Interviewer: The target is the sulfurtransferase TusA: MTTTKLDLTGLKCPLPALKTRKALKSVTPGDFLEVHCTDPLSVIDIPNLIRETGDKVEITERSDARIVFLIEKTNGTIDKSNNASPRT

The starting antibody Fv is: VH: QVQLVQSGAEVKKPGASVKVSCKGSGYISTDYSLHWVRQAPGQRLEWIGEIYTRPGKAKYNQKFKGRVTLTVDISASTAYMELSSLRSEDTAVYYCARSQTSPPGGSGEDIWGQGTLVTVSS VL: DVVMTQSPLSLPVTPGEPASISCRSSQSLVDLNGVISLNWYLQKPGQSPQLLIYGVSNRASGVPDRFSGSGSGTDFTLKISRVEAEDVGVYYCMQDGHTPETFGQGTKVEIK

Folding the sequences together gives this model.
């Protein structure tokens, strides 16, 4: 498994979610995408996006300066029982 | 200005643990993360891990996962790296470093501690 | 892990002359937002590393303009337009776009 950084700092809604969706298309199942954001709306937009895609997400950092999401790409199967949710 | 001051050199036996401290002189902002990097004699720099002060979450080089723990005490402006089950290969200078806050276009570690020599010998 | 490969590993220089150090990564360092996570450090004899260049080409605070960085994808270059005696030490490239963060082998720059 690998983890790749995506730096979306300075971008505002809706760009962080749009670019994260695009980036996830290039992530292999079992690998991770680490998304860096500064827009406070990202704590709503990114988890909502990941719930829709069926991948897994958690917030690994939430400071005054930025918010970091760790997203695990799943096998592409959408599972109603446990969509990804941030763990903080 | 801001400086990172590390604890002194340590000599340890194999199987022991070591805990290195990294204290910020002046004010350490929660807007920075702290990295730990080591350099064995004659070797390249090797990244150990990174910790953010809030919520104190760390990420590790998998090479060290299970043996290294990064923590931070915000009130004391001090970060810690604990490495367990020491072996001779762990002999190195250990550095803490602060990542700079930067806009899109990169970051990097702009403030480094002076280094802490850890020697592991029988 | 992303492997960072520097060339040359040893670089004797004459003061006043230019110097150039190459760094190659085993995979692209360009993220899907176009951000390139490649940095350069100098470790002077007996000192901690110091940041020279971040994000390929941005000079860190206090770094003289004789230092410049360039490149994209997997190929990167640090240039020193006119080497000074104080520039001796080991230069490292480093990527922080993929975990674990990884450094090159180092290029030892010394006065000949």
């Amino acid at each position: 498994m690998t983890t790749t950084k995506l730096d979306l700092t300075g971008l505002k809604c809706p760009l962080p979610a749009l670019k994260t969706r695009k980036a996830l298309k290039s992530v292999t199942p079992g690998d991770f995408l680490e998304v860096h954001c500064t827009d406070p709306l990202s704590v709503i937009d990114i988890p909502n996006l990941i719930r829709e895609t069926g991948d897994k997400v958690e917030i690994t950092e939430r400071s005054d300066a930025r918010i970091v999401f760790l997203i695990e790409k799943t096998n592409g199967t959408i599972d109603k029982s446990n969509n990804a949710s941030p763990r903080t | 200005q801001v400086q990172l001051v590390q604890s002194g050199a340590e000599v340890k036996k194999p199987g022991a643990s070591v805990k290195v401290s990294c204290k910020g002189s002046g004010y350490i902002s929660t807007d920075y993360s702290l990295h730990w990097v080591r350099q064995a004699p004659g070797q390249r720099l090797e990244w150990i891990g990174e910790i953010y002060t809030r919520p104190g979450k760390a990420k590790y080089n998998q090479k060290f996962k299970g043996r290294v723990t990064l923590t931070v005490d915000i009130s004391a402006s001090t970060a810690y790296m604990e490495l367990s089950s020491l072996r001779s290969e762990d002999t190195a200078v250990y550095y803490c470093a602060r990542s700079q806050t930067s806009p899109p276009g990169g970051s990097g570690e702009d403030i480094w501690g002076q280094g802490t020599l850890v020697t592991v010998s029988s | 892990d992303v492997v960072m490969t520097q060339s040359p590993l040893s670089l004797p220089v004459t003061p006043g002359e230019p110097a150039s150090i190459s760094c190659r990564s085993s995979q692209s360092l360009v993220d899907l937002n176009g951000v390139i996570s490649l940095n350069w450090y100098l470790q002077k004899p007996g000192q901690s590393p110091q940041l020279l260049i971040y994000g390929v080409s941005n000079r860190a605070s206090g770094v003289p303009d004789r230092f410049s960085g360039s490149g994209s994808g997997t190929d990167f270059t640090l240039k020193i337009s006119r080497v000074e005696a104080e520039d001796v030490g080991v230069y490292y490239c480093m990527q922080d776009g993929h975990t674990p963060e990884t450094f090159g082998q180092g290029t030892k720059v010394e006065i000949k």

Designer: All structures and binding effects here are computed predictions, not laboratory measurements.

Interviewer: Numbering each chain sequentially, with H: for heavy, L: for light and no prefix for the target, sort H:Thr30Lys/H:Asp31Met/L:Val35Arg/L:Gly97Asp: stronger binder, weaker binder, or no change?

Designer: Much weaker, by prediction, so the start remains the incumbent. Originally, L:Val35 rests against Asp7, L:Gly97 hydrogen-bonds backbone to backbone with Lys5, and H:Thr30 and H:Asp31 graze Ser63 and Asp64. The variant cannot be placed reliably, and no single replacement can be blamed.

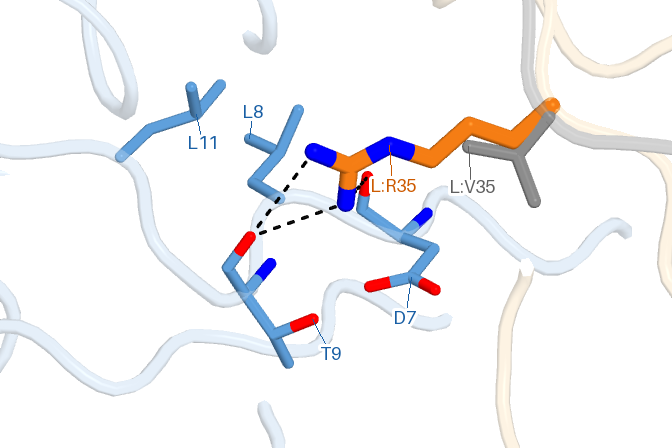
L:Val35Arg near Asp7, Leu8, Thr9 and Leu11, with the old side chain gray, the new one orange and target residues blue. Here and below, any dashes link polar atoms that lie close in one sampled model; the discussion ignores those that don't recur across predictions.

Interviewer: Quick check on L:Gly97Leu: gain, loss, or wash?

Designer: A predicted gain, and the new incumbent. Leucine keeps the backbone bond to Lys5 and adds packing against Thr4 and Lys5. It probably helps by covering a stretch of target strand that glycine leaves bare.

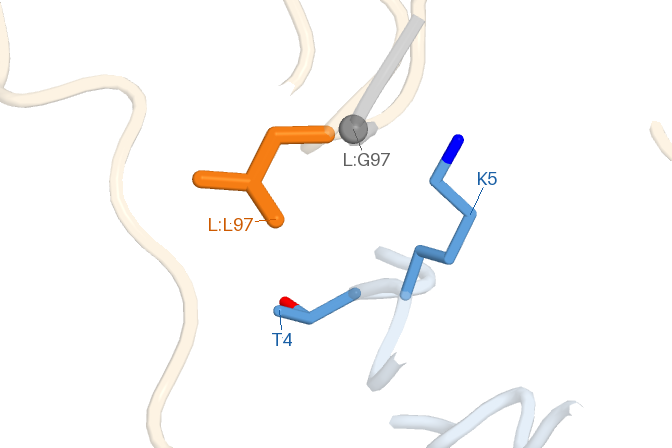
L:Gly97Leu beside target Thr4 and Lys5.

Interviewer: Claim: H:Asp31Gln/H:Lys59Leu/L:Leu32Ile/L:Thr99Gln and the incumbent bind about equally. True or false?

Designer: False; the variant is predicted to bind far worse, with no dependable pose. In the incumbent, H:Lys59 forms a salt bridge with Glu34, L:Leu32 touches Ala23, L:Thr99 bonds to Thr3's backbone, and H:Asp31 skims Glu61 and Ser63. Leucine cannot make that salt bridge, which may be part of the cost.

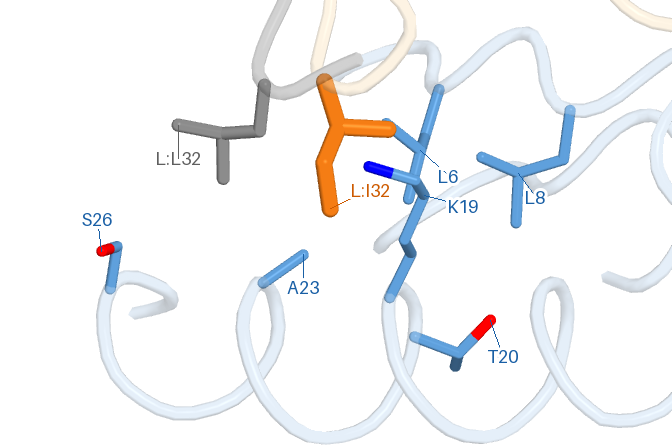
L:Leu32Ile, overlaid on the earlier design's pose, near target Leu6, Lys19, Ala23 and Ser26.

Interviewer: What happens to binding with L:Glu101Tyr?

Designer: It is expected to rise sharply, and this becomes the incumbent. The glutamate has no steady target contact, while tyrosine brushes Lys5 and Glu34, and L:Asp96 gains packing against Lys5. Such light contacts hardly explain so large a gain. The ring may help seat Lys5.

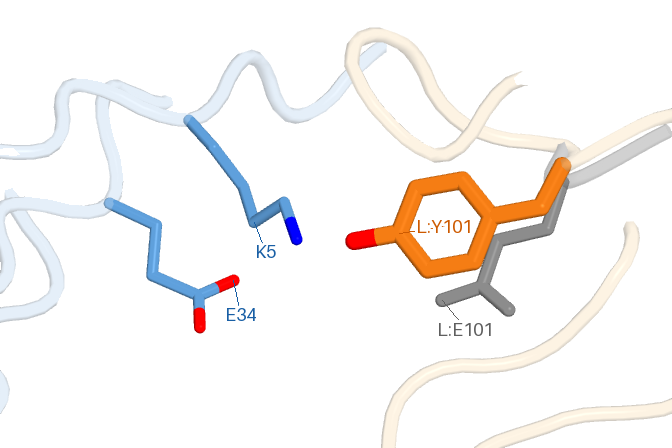
L:Glu101Tyr with target Lys5 and Glu34.

Interviewer: Does the L:Tyr101Asn variant hold the target more tightly?

Designer: Seemingly not; its modelled grip loosens greatly, so tyrosine stays. Asparagine makes no lasting contact. L:Asp96 loses its packing and backbone hydrogen bond with Lys5, and L:Thr99 loses a bond to Thr3, although H:Thr101 now meets Arg66. Since asparagine is also neutral, tyrosine's advantage probably involves its bulk, beyond just removing a charge.

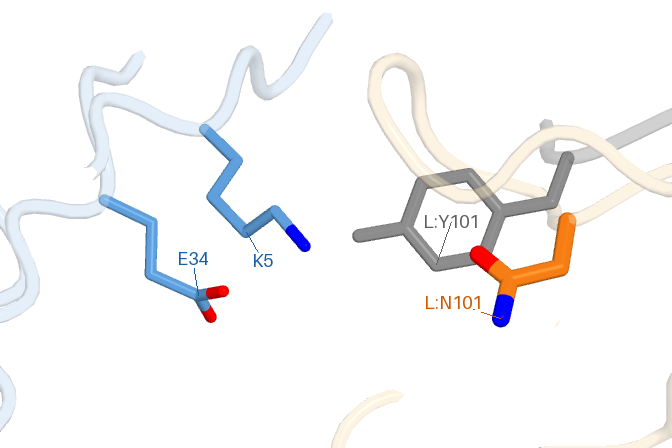
L:Tyr101Asn with target Lys5 and Glu34.

Interviewer: Which bin takes H:Tyr52Phe/L:Asp31Phe: stronger, weaker, or unchanged?

Designer: Weaker, as computed. H:Phe52 still lies against Glu34, Glu61 and Val68 and adds His36, but without the hydroxyl it cannot hydrogen-bond to Glu34. L:Phe31 keeps Leu6 and reaches Thr4, Ala23 and Leu33, but gives up the bond to Asp7's backbone. L:Asn33 and L:Leu97 also lose packing. The new nonpolar contacts apparently fail to repay these losses, though either replacement could be responsible.

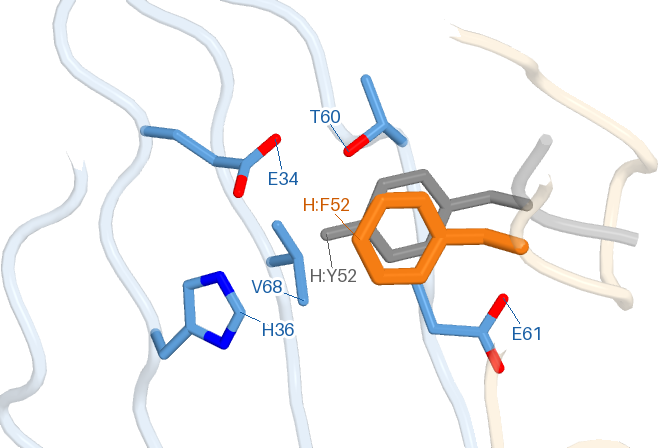
H:Tyr52Phe among target Glu34, His36, Glu61 and Val68.

Interviewer: Is H:Thr30Asn/H:Pro55Leu/H:Lys57Tyr/L:Thr99His a gain, a loss, or a wash?

Designer: A large predicted loss. In the incumbent, H:Pro55 and H:Lys57 lean on Thr60, H:Lys57 pairs with Glu58, L:Thr99 bonds to Thr3, and H:Thr30 just reaches Glu61. Tyrosine removes the charge facing Glu58, but without a trustworthy pose for the variant, the cause stays open.

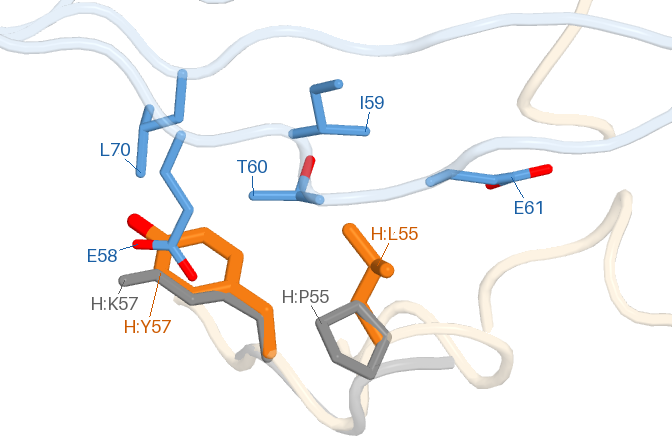
H:Pro55Leu/H:Lys57Tyr, overlaid on the earlier design's pose, near target Glu58, Ile59, Thr60 and Glu61.

Interviewer: True or false: H:Asp31Asn/H:Pro55Arg/L:Asp96Tyr/L:Thr99Asp binds about as well as the incumbent.

Designer: False; predicted binding is far worse, and no convincing placement emerges. The incumbent's H:Asp31 bonds to Ser63 but sits near the like-charged Glu61, so asparagine might offer relief. However, this step also removes the L:Asp96 charge that pairs with Lys5 and alters the residues facing Thr60 and Thr3. These effects cannot be separated.

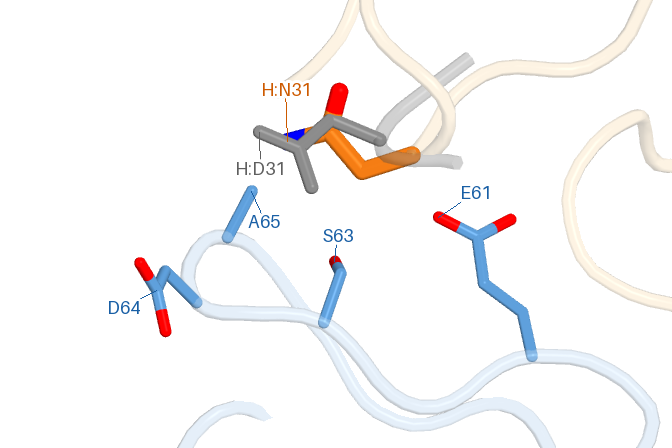
H:Asp31Asn, overlaid on the earlier design's pose, near target Glu61, Ser63, Asp64 and Ala65.

Interviewer: What does H:Pro55Trp/L:His98Gln do to binding?

Designer: It goes up in the prediction, and both replacements carry forward. Where proline touches only Thr60, H:Trp55 spreads along Ile59, Thr60, Glu61 and Arg62, with a backbone hydrogen bond to Glu61. L:Gln98 keeps histidine's bond to Thr4 while its packing shifts from Thr4 to Thr2. Elsewhere, L:Asn33 loses its bond to Lys19, and L:Leu97 its packing against Lys5. A broad ring covering the strand is a plausible benefit, but neither replacement is tested alone.

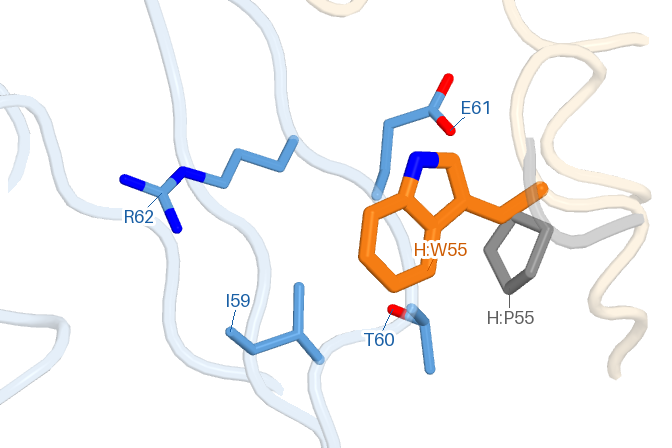
H:Pro55Trp with target Ile59, Thr60, Glu61 and Arg62.

Interviewer: Does L:Asn33Asp tighten the hold?

Designer: Seemingly not; the computed grip loosens. Aspartate still sits against Leu8 and Lys19 and even forms a salt bridge with Lys19, but the hydrogen bond to Asp7's backbone disappears. Asparagine's amide can donate a hydrogen bond and a carboxylate cannot, which may matter more here than charge pairing.

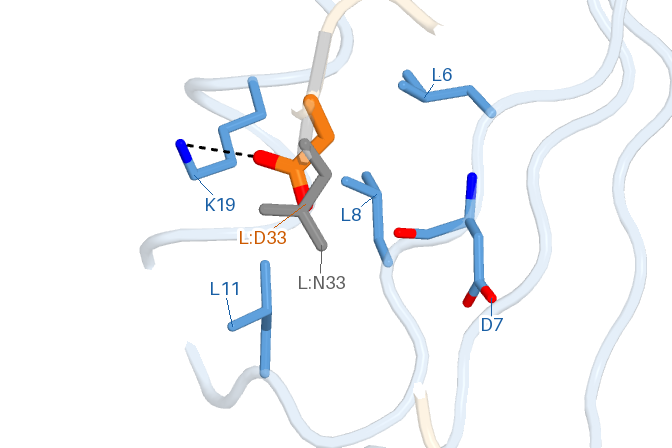
L:Asn33Asp near target Asp7, Leu8 and Lys19.

Interviewer: Sort L:Leu97Phe: stronger, weaker, or no change?

Designer: No real change is predicted, so leucine stays. Both residues contact Thr4 and keep the backbone bond to Lys5, while the variant adds a contact between L:Leu32 and Lys22. Leucine apparently already supplies the useful bulk.

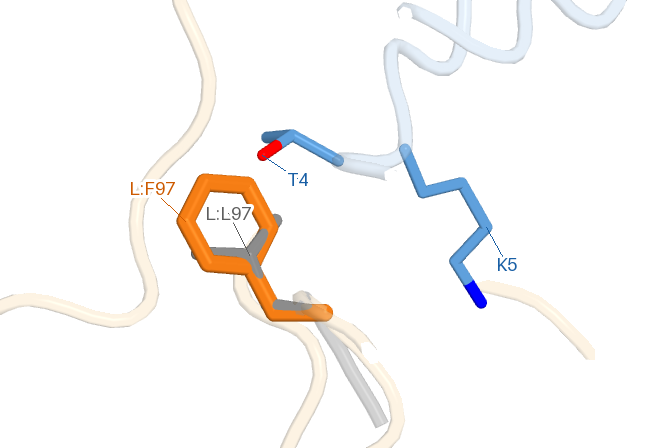
L:Leu97Phe beside target Thr4 and Lys5.

Interviewer: Quick check on L:Asn33Pro: gain, loss, or wash?

Designer: A modelled loss. Proline keeps the packing against Leu8 and Lys19 and adds Leu6, but has no donor for Asp7's backbone. Aspartate loses the same bond, which strengthens the inference that it is what favors asparagine.

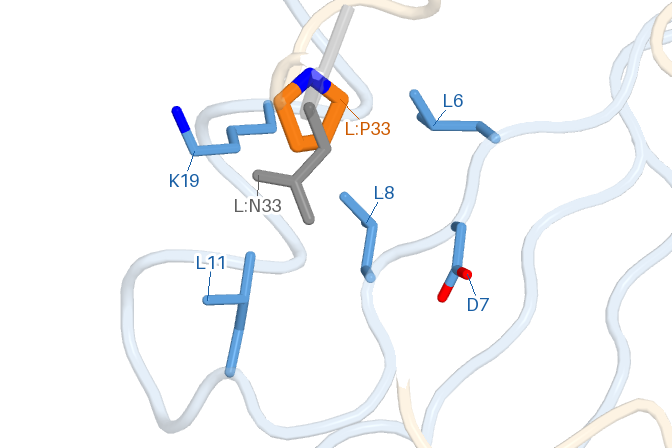
L:Asn33Pro near target Leu6, Asp7, Leu8 and Lys19.

Interviewer: Claim: H:Tyr52Trp/H:Lys57Ser/H:Lys59Thr/L:Asp31Glu roughly matches the incumbent. True or false?

Designer: False; it is expected to bind far worse. Glu34 loses both the hydrogen bond from H:Tyr52 and the salt bridge from H:Lys59, and now has the like-charged H:Glu50 nearby. H:Trp55 also loses its bond to Glu61 and its contact with Arg62. Since H:Ser57 still touches Thr60 and L:Glu31 still bonds to Asp7, stranding Glu34 is a reasonable suspect, though unproven.

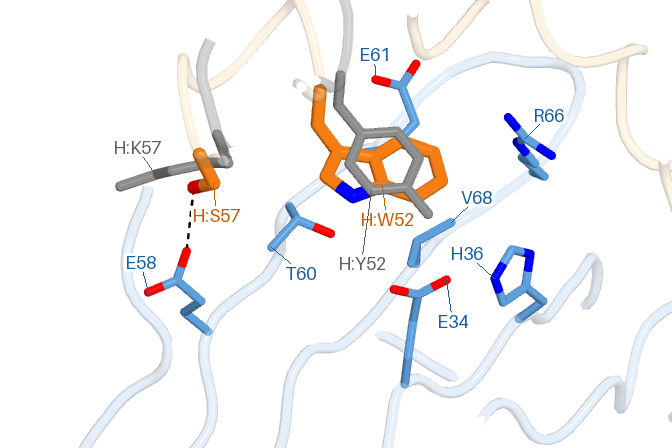
H:Tyr52Trp/H:Lys57Ser among target Glu34, Glu58, Thr60, Glu61 and Val68.

Interviewer: What happens to binding with H:Arg54Ser?

Designer: It is predicted to stay about level, and the incumbent stands. Arginine bonds to Arg62's backbone and touches Ser63, whereas serine makes a backbone hydrogen bond to Glu61. Either the exchange is even or these contacts contribute little.

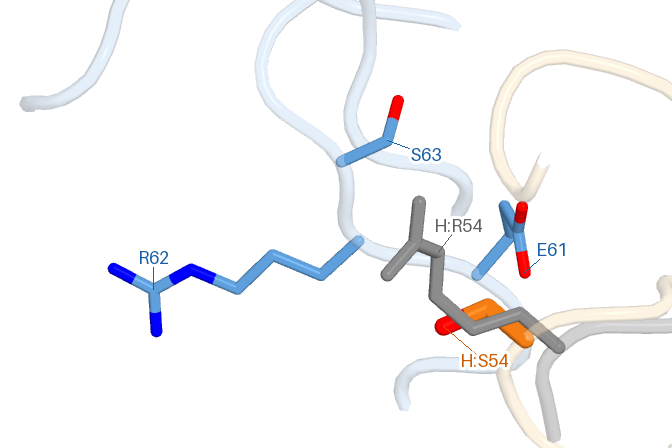
H:Arg54Ser beside target Glu61, Arg62 and Ser63.

Interviewer: Does H:Thr101Ile/H:Gly105Glu/L:Ser37Tyr/L:Gln98Thr hold on more tightly?

Designer: Seemingly yes, by prediction, and it becomes the incumbent. Where serine only grazes Lys5, L:Tyr37 lies against it and hydrogen-bonds to Asp7's backbone. H:Ile101 trades a backbone bond to Arg66 for packing against Glu61 and Arg66. L:Thr98 preserves the Thr2 and Thr4 contacts, and H:Glu105 has no steady partner where glycine skimmed Arg66. Nearby, H:Ser102 gains contact with His36, while H:Trp55 loses packing against Glu61. The tyrosine and isoleucine look like contributors, but this step isolates neither.

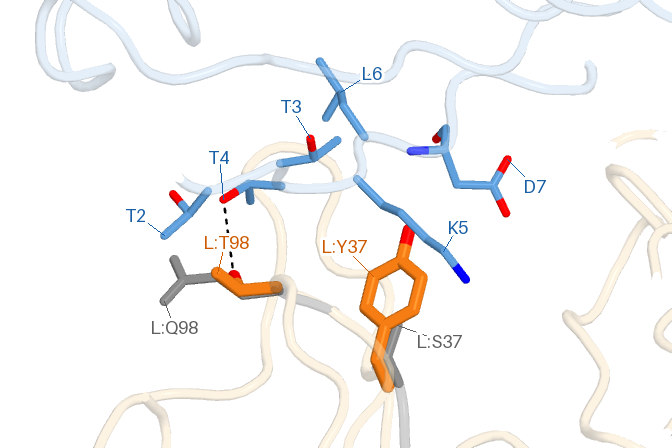
L:Gln98Thr/L:Ser37Tyr along target Thr2 through Asp7.

Interviewer: Where does L:Thr99Ser/L:Tyr101Glu fall: stronger, weaker, or unchanged?

Designer: Weaker in the prediction, so it is dropped. Serine retains threonine's bonds to Thr3. L:Glu101 replaces the ring's packing against Lys5 with a salt bridge, but L:Asp96 loses its own bridge to that lysine, and H:Lys59 ends up near the same positive charge. The earlier steps at L:101 suggest that losing tyrosine is the main cost.

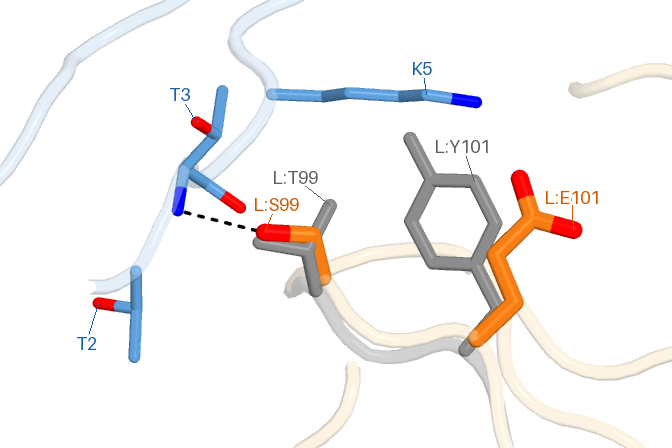
L:Thr99Ser/L:Tyr101Glu with target Thr2, Thr3 and Lys5.

Interviewer: Which design ranks best overall?

Designer: The one carrying H:Pro55Trp/H:Thr101Ile/H:Gly105Glu and L:Ser37Tyr/L:Gly97Leu/L:His98Thr/L:Glu101Tyr. It is predicted to bind far better than the start, with a confidently modelled interface. Its sequence is: VH: QVQLVQSGAEVKKPGASVKVSCKGSGYISTDYSLHWVRQAPGQRLEWIGEIYTRWGKAKYNQKFKGRVTLTVDISASTAYMELSSLRSEDTAVYYCARSQISPPEGSGEDIWGQGTLVTVSS VL: DVVMTQSPLSLPVTPGEPASISCRSSQSLVDLNGVIYLNWYLQKPGQSPQLLIYGVSNRASGVPDRFSGSGSGTDFTLKISRVEAEDVGVYYCMQDLTTPYTFGQGTKVEIK

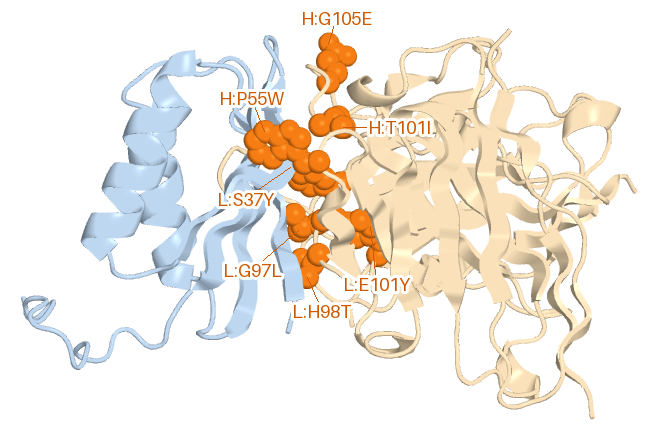
The whole final complex, with the target pale blue, the binder pale orange and side chains that differ from the start as orange spheres.

Interviewer: What does this target want from a binder?

Designer: Along Thr2 to Asp7, the predictions favor backbone pairing through L:97 and L:99, with sizeable side chains around Lys5 and L:Asp96 as its charge partner. The clearest evidence supports tyrosine at L:101, leucine or phenylalanine at L:97, and asparagine at L:33 bonding to Asp7's backbone. With less certainty, because the replacements come in groups, they favor tyrosine at L:37, tryptophan at H:55 over Ile59 to Arg62, isoleucine at H:101, and keeping H:Tyr52 and H:Lys59 as polar partners for Glu34.

They disfavor trading the L:Asn33 hydrogen bond or the L:Tyr101 ring for a new salt bridge, and replacing several established polar contacts at once. The changes they reward add packing while leaving the backbone bonds to Thr3, Lys5 and Asp7 in place.